A minibinder for a fungal YCII-related protein, one trial at a time

An aspartate sits on a surface loop of the target, offering a negative charge beside a helix that carries arginine, lysine and leucine side chains. The target is a YCII-related domain-containing protein from Dothideomycetes, possibly a single domain of it, and the binder has 72 residues. Every structure and outcome here comes from prediction, and nothing was measured.

Target sequence: MAPSSAAAERAPLQEWFVICPDFDGVLEKRLKVRPEHLSRLKQDPDDFWLWGGPMLEEPIQEGKSTPPKMKGSAMLVGARTREEVVERLKNDIYVSEGVWDWDKAQIFPFKSTLRKAL

Starting binder: GLTYLEQLAVEFFEDVVKKTKSPELKRMAKEAIRKIKKGEFKSFREIREEMREIARRSPEKEIRIFFKVLGL

Predicted complex (target, then binder):
Amino acid sequence: MAPSSAAAERAPLQEWFVICPDFDGVLEKRLKVRPEHLSRLKQDPDDFWLWGGPMLEEPIQEGKSTPPKMKGSAMLVGARTREEVVERLKNDIYVSEGVWDWDKAQIFPFKSTLRKAL
Amino acid sequence: GLTYLEQLAVEFFEDVVKKTKSPELKRMAKEAIRKIKKGEFKSFREIREEMREIARRSPEKEIRIFFKVLGL
């Protein structure tokens, strides 16, 4: 059950590691929907999207011009409760358009101790 | 043709050109696009560092969010 409004106001921001697997065979749909998905993400609070990107079938081959095969998305988000994470991600266009298989989504409380970009 | 990763980088820099209110960041993004198309970066790591620097300096949250979610 989601906490009350007063309880949510007292909760500290937490990190949540999320895995959203794609349905099989949806790469073309994922790429088609991607512009609207990104447009919506840019409107979220600045401290919600901490990092994210596609999970891949194989490592990127730098010389290739075609998109890699993708298996879903992984992300780190900031939110006070698990319910806030579910509310935003379950309602993402990738769910409504049948890209993310929400029944297989996994959400883990997380604590980043080391971050370094390539 | 541009590699896939270069295409993502150009998408980011084009968004910066469109949305930034900073003439300096706009100039930097335009120069980055030109360099990518001419193959003037030594590696994608150099392109990524340019993207990161522009995002870090951007007051616009949309630009900072876009960099984060591209996963580069």
């Amino acid at each position: 059950m989601a906490p009350s409004s007063a309880a949510a106001e007292r909760a500290p921001l937490q990190e949540w590691f999320v895995i959203c697997p794609d349905f099989d065979g949806v790469l073309e749909k994922r790429l088609k929907v991607r512009p609207e998905h990104l447009s919506r993400l840019k409107q979220d609070p600045d401290d919600f999207w901490l990092w994210g990107g596609p999970m891949l079938e194989e490592p990127i081959q730098e010389g290739k011009s075609t998109p890699p095969k993708m298996k879903g998305s992984a992300m780190l988000v900031g939110a006070r409760t698990r319910e806030e994470v579910v509310e935003r991600l379950k309602n993402d266009i990738y769910v409504s358009e049948g890209v993310w298989d929400w029944d297989k989504a996994q959400i883990f409380p997380f604590k980043s101790t080391l971050r370094k970009a390539l | 043709g541009l590699t896939y990763l270069e295409q993502l980088a150009v998408e980011f820099f084009e968004d910066v050109v469109k949305k930034t209110k900073s003439p300096e960041l706009k100039r930097m993004a335009k120069e980055a696009i030109r360099k990518i198309k001419k193959g003037e970066f030594k590696s994608f790591r150099e392109i990524r560092e340019e993207m990161r620097e522009i995002a870090r300096r951007s007051p616009e949250k949309e630009i900072r969010i876009f960099f984060k979610v591209l996963g580069l």

That aspartate is the target's D46. The binder's fourth helix lies along the target's L38 to D46 and reaches the strand at L50 to G52. Its first helix meets the target's I60 to P68 loop, R34 and K42, and its third touches the target's L118. Substitutions always name binder residues, and each trial is compared with the baseline, the best design so far.

Trial 1 makes Y4W. The tyrosine rests against the target's T66, P67 and P68, with a backbone hydrogen bond to target K64. This binder is predicted to bind more strongly than the start and becomes the baseline. Tryptophan keeps those contacts and also reaches the target's I60 and M70, so its larger ring probably covers more of this greasy patch.

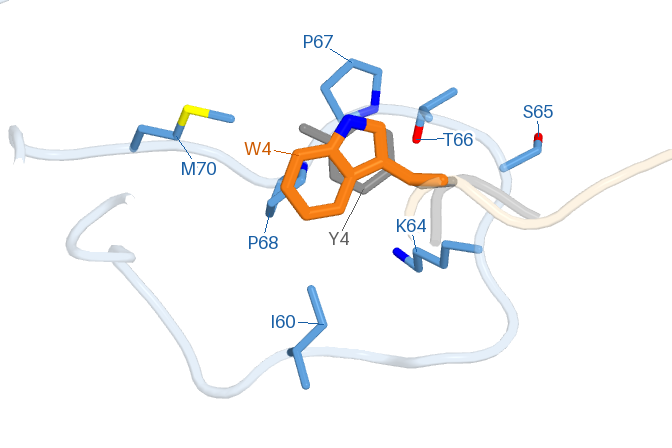
Y4W beside target I60, T66, P67, P68 and M70, with the old side chain gray, the new one orange and target residues blue. In every panel, a dashed line is a polar contact in that particular model; some don't hold up in repeat predictions, and the text doesn't count them.

Trial 2 makes T3F/R48A/K61Q/L70M. T3 touches target E62 and G63, R48 bonds to the backbone of target L118, K61 bonds to the backbone of target Q43 and D44, and L70's backbone bonds to target R34. In silico, affinity falls far below the baseline. F3 adds contacts with target I60 and Q61, but A48 loses its hold and Q61 of the binder no longer bonds to Q43. Losing basic anchors may outweigh the added packing.

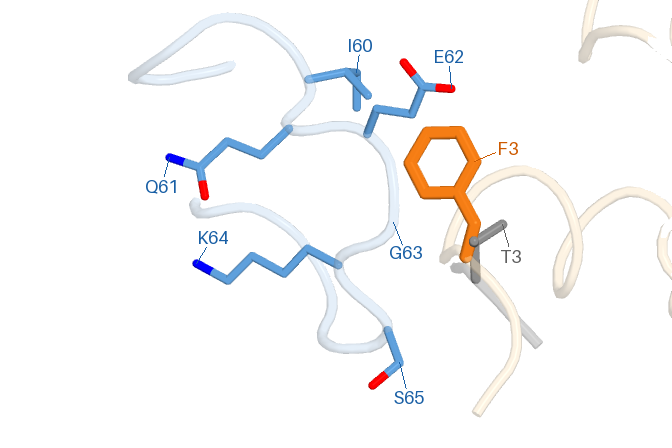
T3F beside target I60, Q61, E62 and G63.

Trial 3 makes K68R/L70Y. K68 forms a salt bridge with target D46, bonds to the backbone of D46 and W49, and lies against W49 and L50, while L70's backbone bonds to target R34. Against the target, this form is predicted to perform better, and both substitutions carry forward. The contacts change little and do not explain the gain. Arginine's broad, charged tip may suit the cluster of oxygens here, but neither substitution is tested alone.

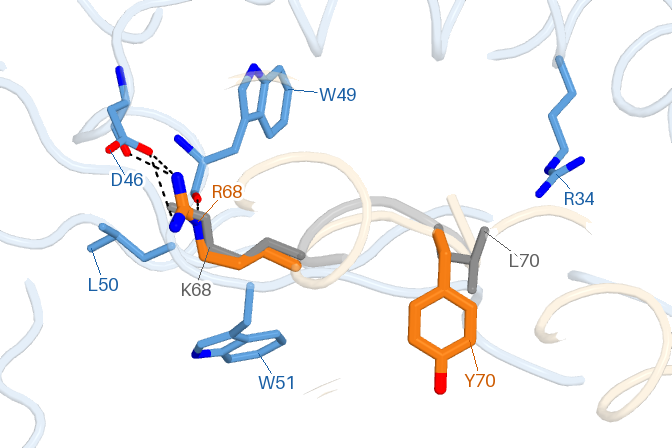
K68R/L70Y with target R34, D46, W49 and L50.

Trial 4 makes L5N/R68E. L5 only grazes target I60, whereas R68 engages target D46, W49 and L50. Once these substitutions are made, the modelled interaction is badly undermined, and no reliable complex emerges. A plausible cause is that glutamate puts negative charge beside D46 and cannot donate hydrogen bonds to backbone oxygens.

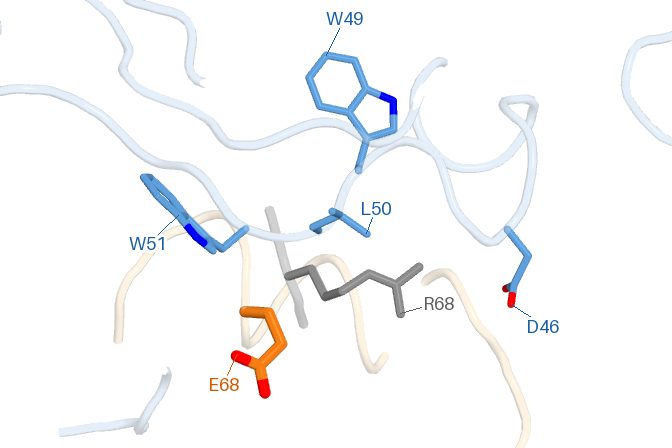
R68E near target D46, W49 and L50.

Trial 5 makes T3S/E62D/R68Q/L72V. T3 touches target E62 and G63, the binder's E62 leans on target K42, R68 pairs with D46, and L72 contacts target W49, G52 and G53. The prediction is a much looser binder. Q68 keeps its backbone bond to G52 but loses the salt bridge and the bonds to the D46 and W49 backbone, and V72 no longer reaches W49. Neutralizing position 68 is a likely contributor.

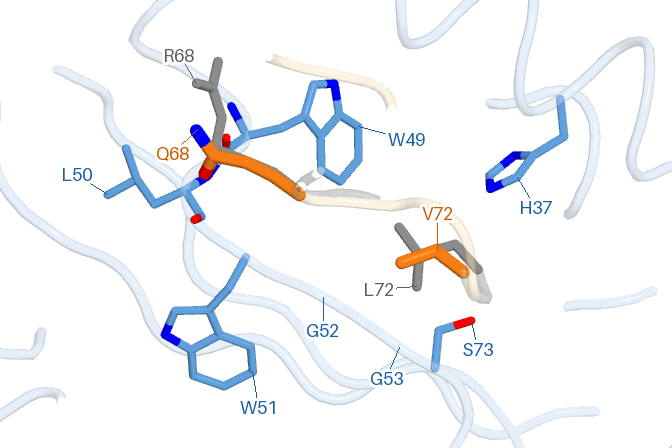
L72V and R68Q with target H37, W49, L50, G52 and G53.

Trial 6 makes W4Y/K19R/F66H/L72I. W4 covers the target's proline-bearing loop, K19 sits near the like-charged target K42, F66 rests on target L38 and K42, and L72 touches W49, G52 and G53. In the model this combination enhances binding, and it becomes the baseline. H66 adds a hydrogen bond to K42, and I72 shifts toward target H37 and L41. Y4 gives up I60 but keeps M70, and R19 still faces a like charge. The new bond and the repacked terminus may both help, though the credit cannot be divided.

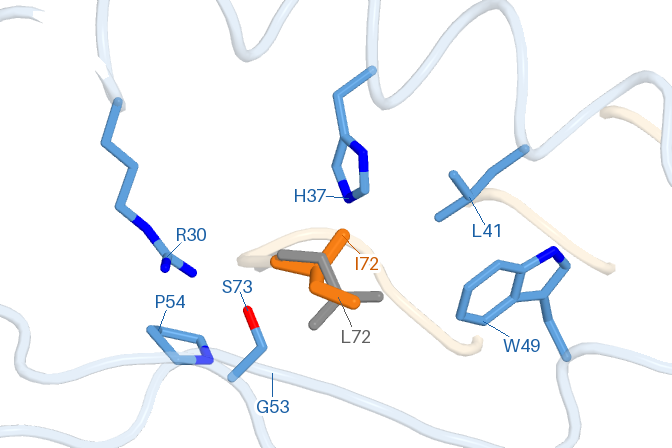
L72I among target H37, L41, W49 and G53.

Trial 7 makes H66Q. The histidine lies against target L38 and K42 and hydrogen-bonds to K42. This binder is predicted to bind more weakly, so the baseline stands. Glutamine retains all of these contacts, which leaves the loss unexplained. Perhaps a flat, rigid ring fits against the leucine better than a flexible amide does.

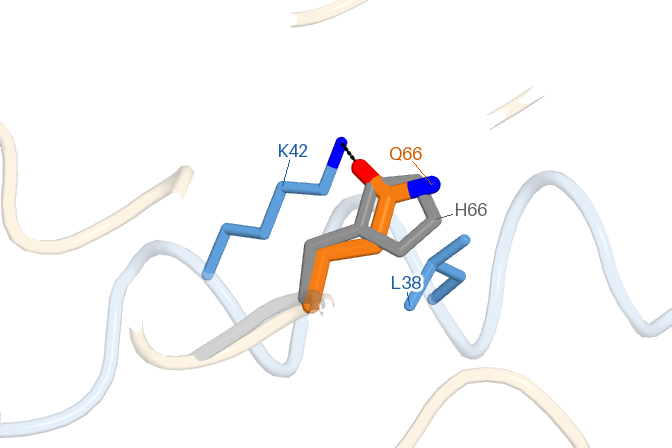
H66Q beside target L38 and K42.

Trial 8 makes E11A/R48E/K61Q/R64L. E11 forms a salt bridge with target R34, and R64 forms one with D46, while R48 and K61 bond to the target's backbone. Computed affinity declines sharply, with no trustworthy placement of the binder. Stripping or reversing so many charges probably removes too much polar support, but no single change can be blamed.

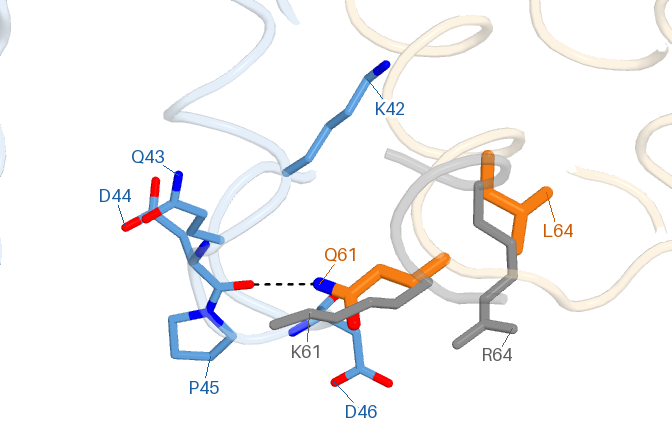
K61Q and R64L near target Q43, D44 and D46.

Trial 9 makes R45H/R48I/K61G/I72M. R45 brushes target L118, R48 bonds to its backbone, K61 holds the target's Q43 to D46 stretch, and I72 touches target H37, L41 and G53. This form is expected to perform far worse than the baseline. Positions 45, 48 and 61 all lose steady contact, and M72 moves toward target L38 and G52. The shorter replacements at 48 and 61 presumably cannot supply the bonds that long basic side chains made.

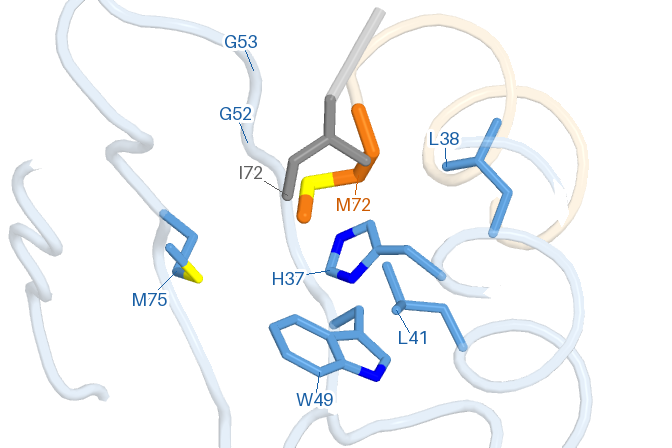
I72M among target H37, L38, L41, G52 and G53.

Trial 10 makes R64Q/R68T. Both arginines form salt bridges with target D46, and R68 also bonds to the nearby backbone. With these substitutions, the predicted interaction is greatly weakened. Q64 makes no lasting contact, and T68 merely rests against target L50 and W51. D46 is left without its salt bridges, which likely accounts for much of the loss.

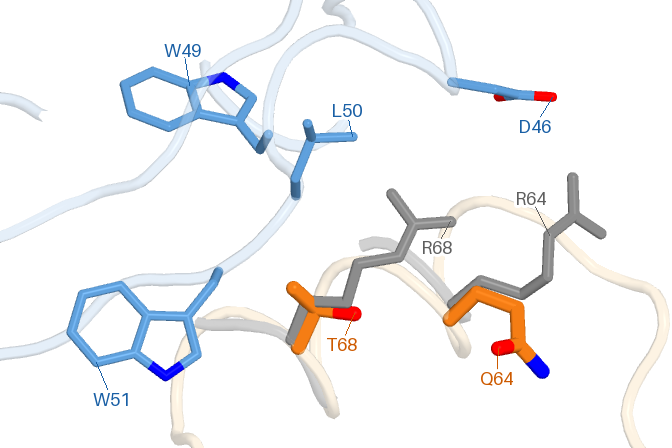
R68T and R64Q with target D46, W49, L50 and W51.

Trial 11 makes L8F/R48K/V69N/I72L. L8 skims target R34, R48 bonds to the L118 backbone, and V69 and I72 both contact target L41. The modelled outcome is a far looser binder that finds no dependable position. Leucine at 72 served in earlier baselines, so suspicion falls more on the others, such as a polar asparagine set against hydrophobic L41.

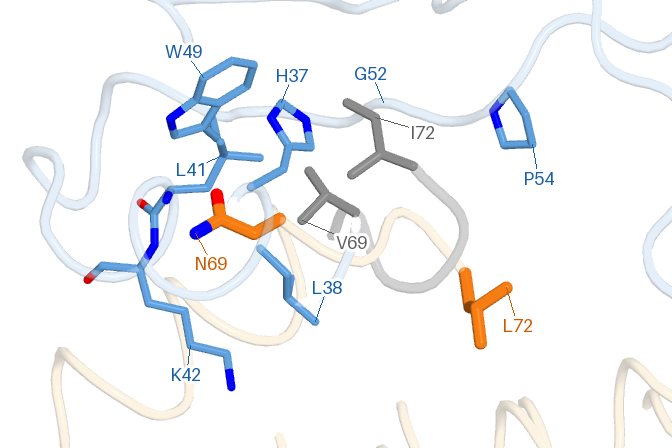
I72L and V69N near target H37, L38, L41 and W49, with the variant laid onto the earlier design's pose.

Trial 12 makes Y4H/Q7F/E62D/V69F. Y4 lies on the target's T66, P67, P68 and M70, Q7 bonds to the backbone of target S65, the binder's E62 touches K42, and V69 touches L41. As modelled, the set severely impairs binding and gives no credible complex. Phenylalanine cannot make Q7's side-chain bond and may be too bulky at 69, while histidine offers less hydrophobic surface at 4. Any of these could contribute.

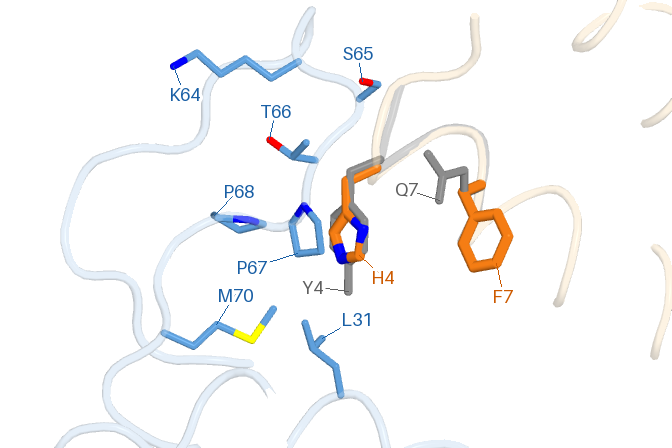
Y4H and Q7F near target S65, T66, P67, P68 and M70, with the variant laid onto the earlier design's pose.

Trial 13 makes I65R. The isoleucine rests against target K42. This binder is predicted to bind far more weakly than the baseline. R65 gains a salt bridge with target D46 and bonds to the backbone of K42 and D44, but the binder's R64 loses its bridge and K61 loses its backbone bonds. The newcomer appears to displace established partners, a reminder to check the neighbours whenever a substitution adds contacts.

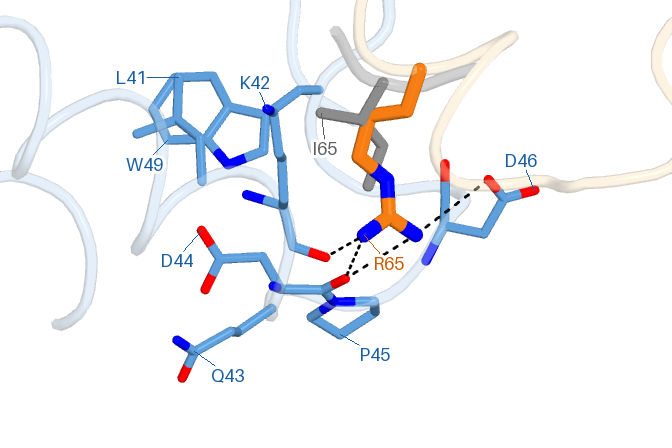
I65R beside target K42, D44 and D46.

Trial 14 makes K61T/R68N. K61 bonds to the backbone of target Q43 and D44, and R68 to D46 and W49. In silico, affinity declines relative to the baseline. T61 only touches D46, and N68 keeps the bond to W49 while losing those to D46. That surviving bond, with new contacts from the binder's R45 and I65, may explain why the drop is milder than in other trials that remove R68.

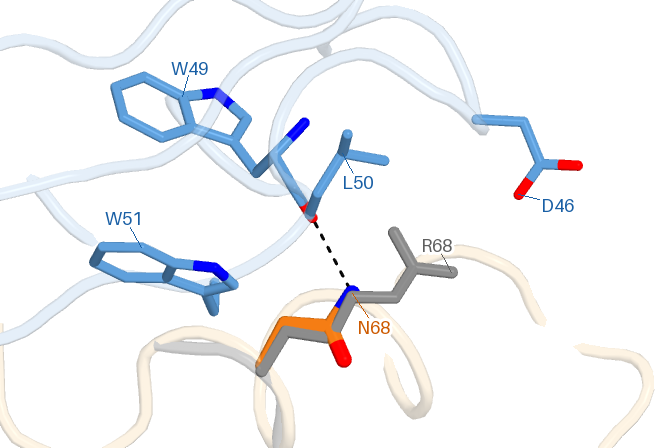
R68N near target D46, W49 and L50.

Trial 15 makes E62F. The binder's glutamate leans against target K42. This form is predicted to perform on a par with the baseline, which is retained. Phenylalanine touches the same lysine, suggesting that the negative charge at 62 contributes little.

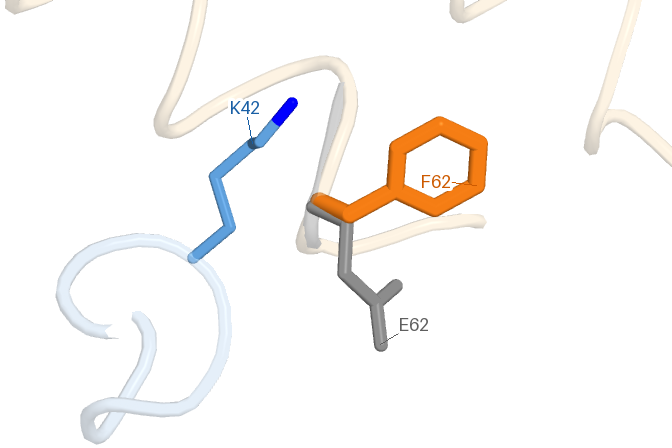
E62F beside target K42.

Trial 16 makes E11R. The glutamate forms a salt bridge with target R34. Once it is replaced, the computed interaction is severely undermined, and the binder has no reliable placement. This lone substitution turns an attractive pair into facing positive charges, so repulsion and the lost bridge are the likely causes.

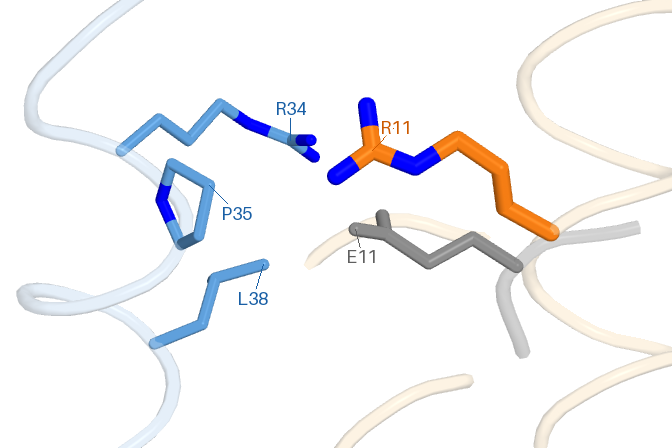
E11R near target R34, P35 and L38.

Trial 17 makes E62D/I65Q. Both original side chains rest on target K42. The result is a binder predicted to be much looser. D62 loses steady contact, Q65 turns to target D46, and the binder's K61 again loses its backbone bonds. Since 62 accepts phenylalanine, the polar residue at 65 is the stronger suspect, although aspartate at 62 has appeared only in poorly faring designs.

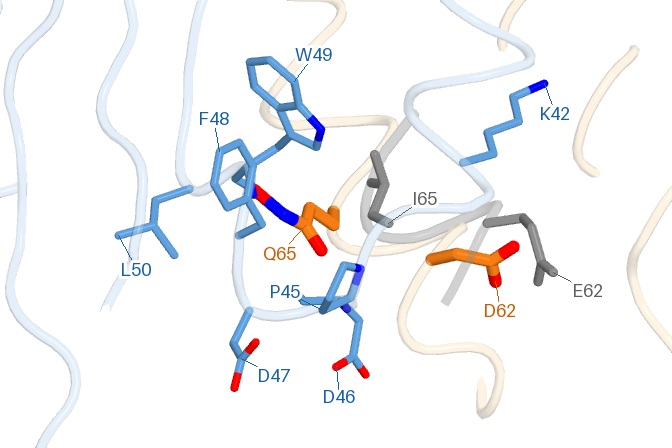
I65Q and E62D near target K42, P45, D46 and W49.

Trial 18 makes E62G/I72Q. The binder's E62 touches target K42, and I72 contacts target H37, L41 and G53. In the model, this pair leaves binding about the same, and the baseline stays. G62 scarcely reaches K42. Q72 gives up L41 but bonds to the G53 backbone and, through its own backbone, to target Y94, so polar contacts may compensate for lost packing.

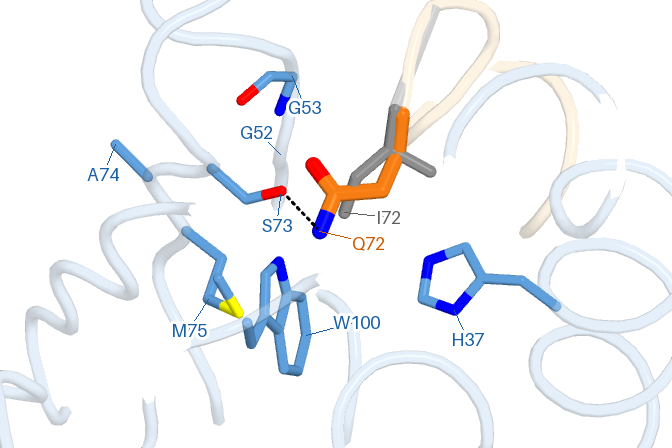
I72Q among target H37, G52, G53 and S73.

The best design overall comes from trial 6. It differs from the start by K19R/F66H/K68R/L70Y/L72I, position 4 having returned to tyrosine. It is predicted to bind far better than the start, with a confidently modelled interface.

Final binder: GLTYLEQLAVEFFEDVVKRTKSPELKRMAKEAIRKIKKGEFKSFREIREEMREIARRSPEKEIRIHFRVYGI

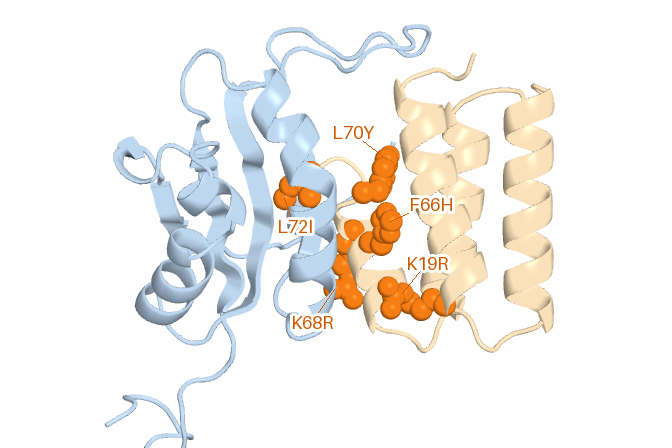
The whole final complex, with the target pale blue, the binder pale orange and side chains that differ from the start as orange spheres.

The predictions favor a binder that meets the target's D46 and the surrounding backbone with long basic side chains: arginine at 68 and 64, and lysine at 61. That evidence comes from combined substitutions, as does the support for arginine at 48 near target L118. Single substitutions favor glutamate at binder position 11 opposite target R34, isoleucine over arginine at 65 against target K42, and histidine over glutamine at 66.

The models also favor a large aromatic at binder position 4 on the target's proline-bearing loop and, less certainly, a small hydrophobic residue at 69 against target L41. Positions 62 and 72 allow some latitude. The changes to avoid are a positive charge facing R34, a polar or basic residue at 65 that crowds D46, and neutral or acidic replacements for the basic residues around that aspartate.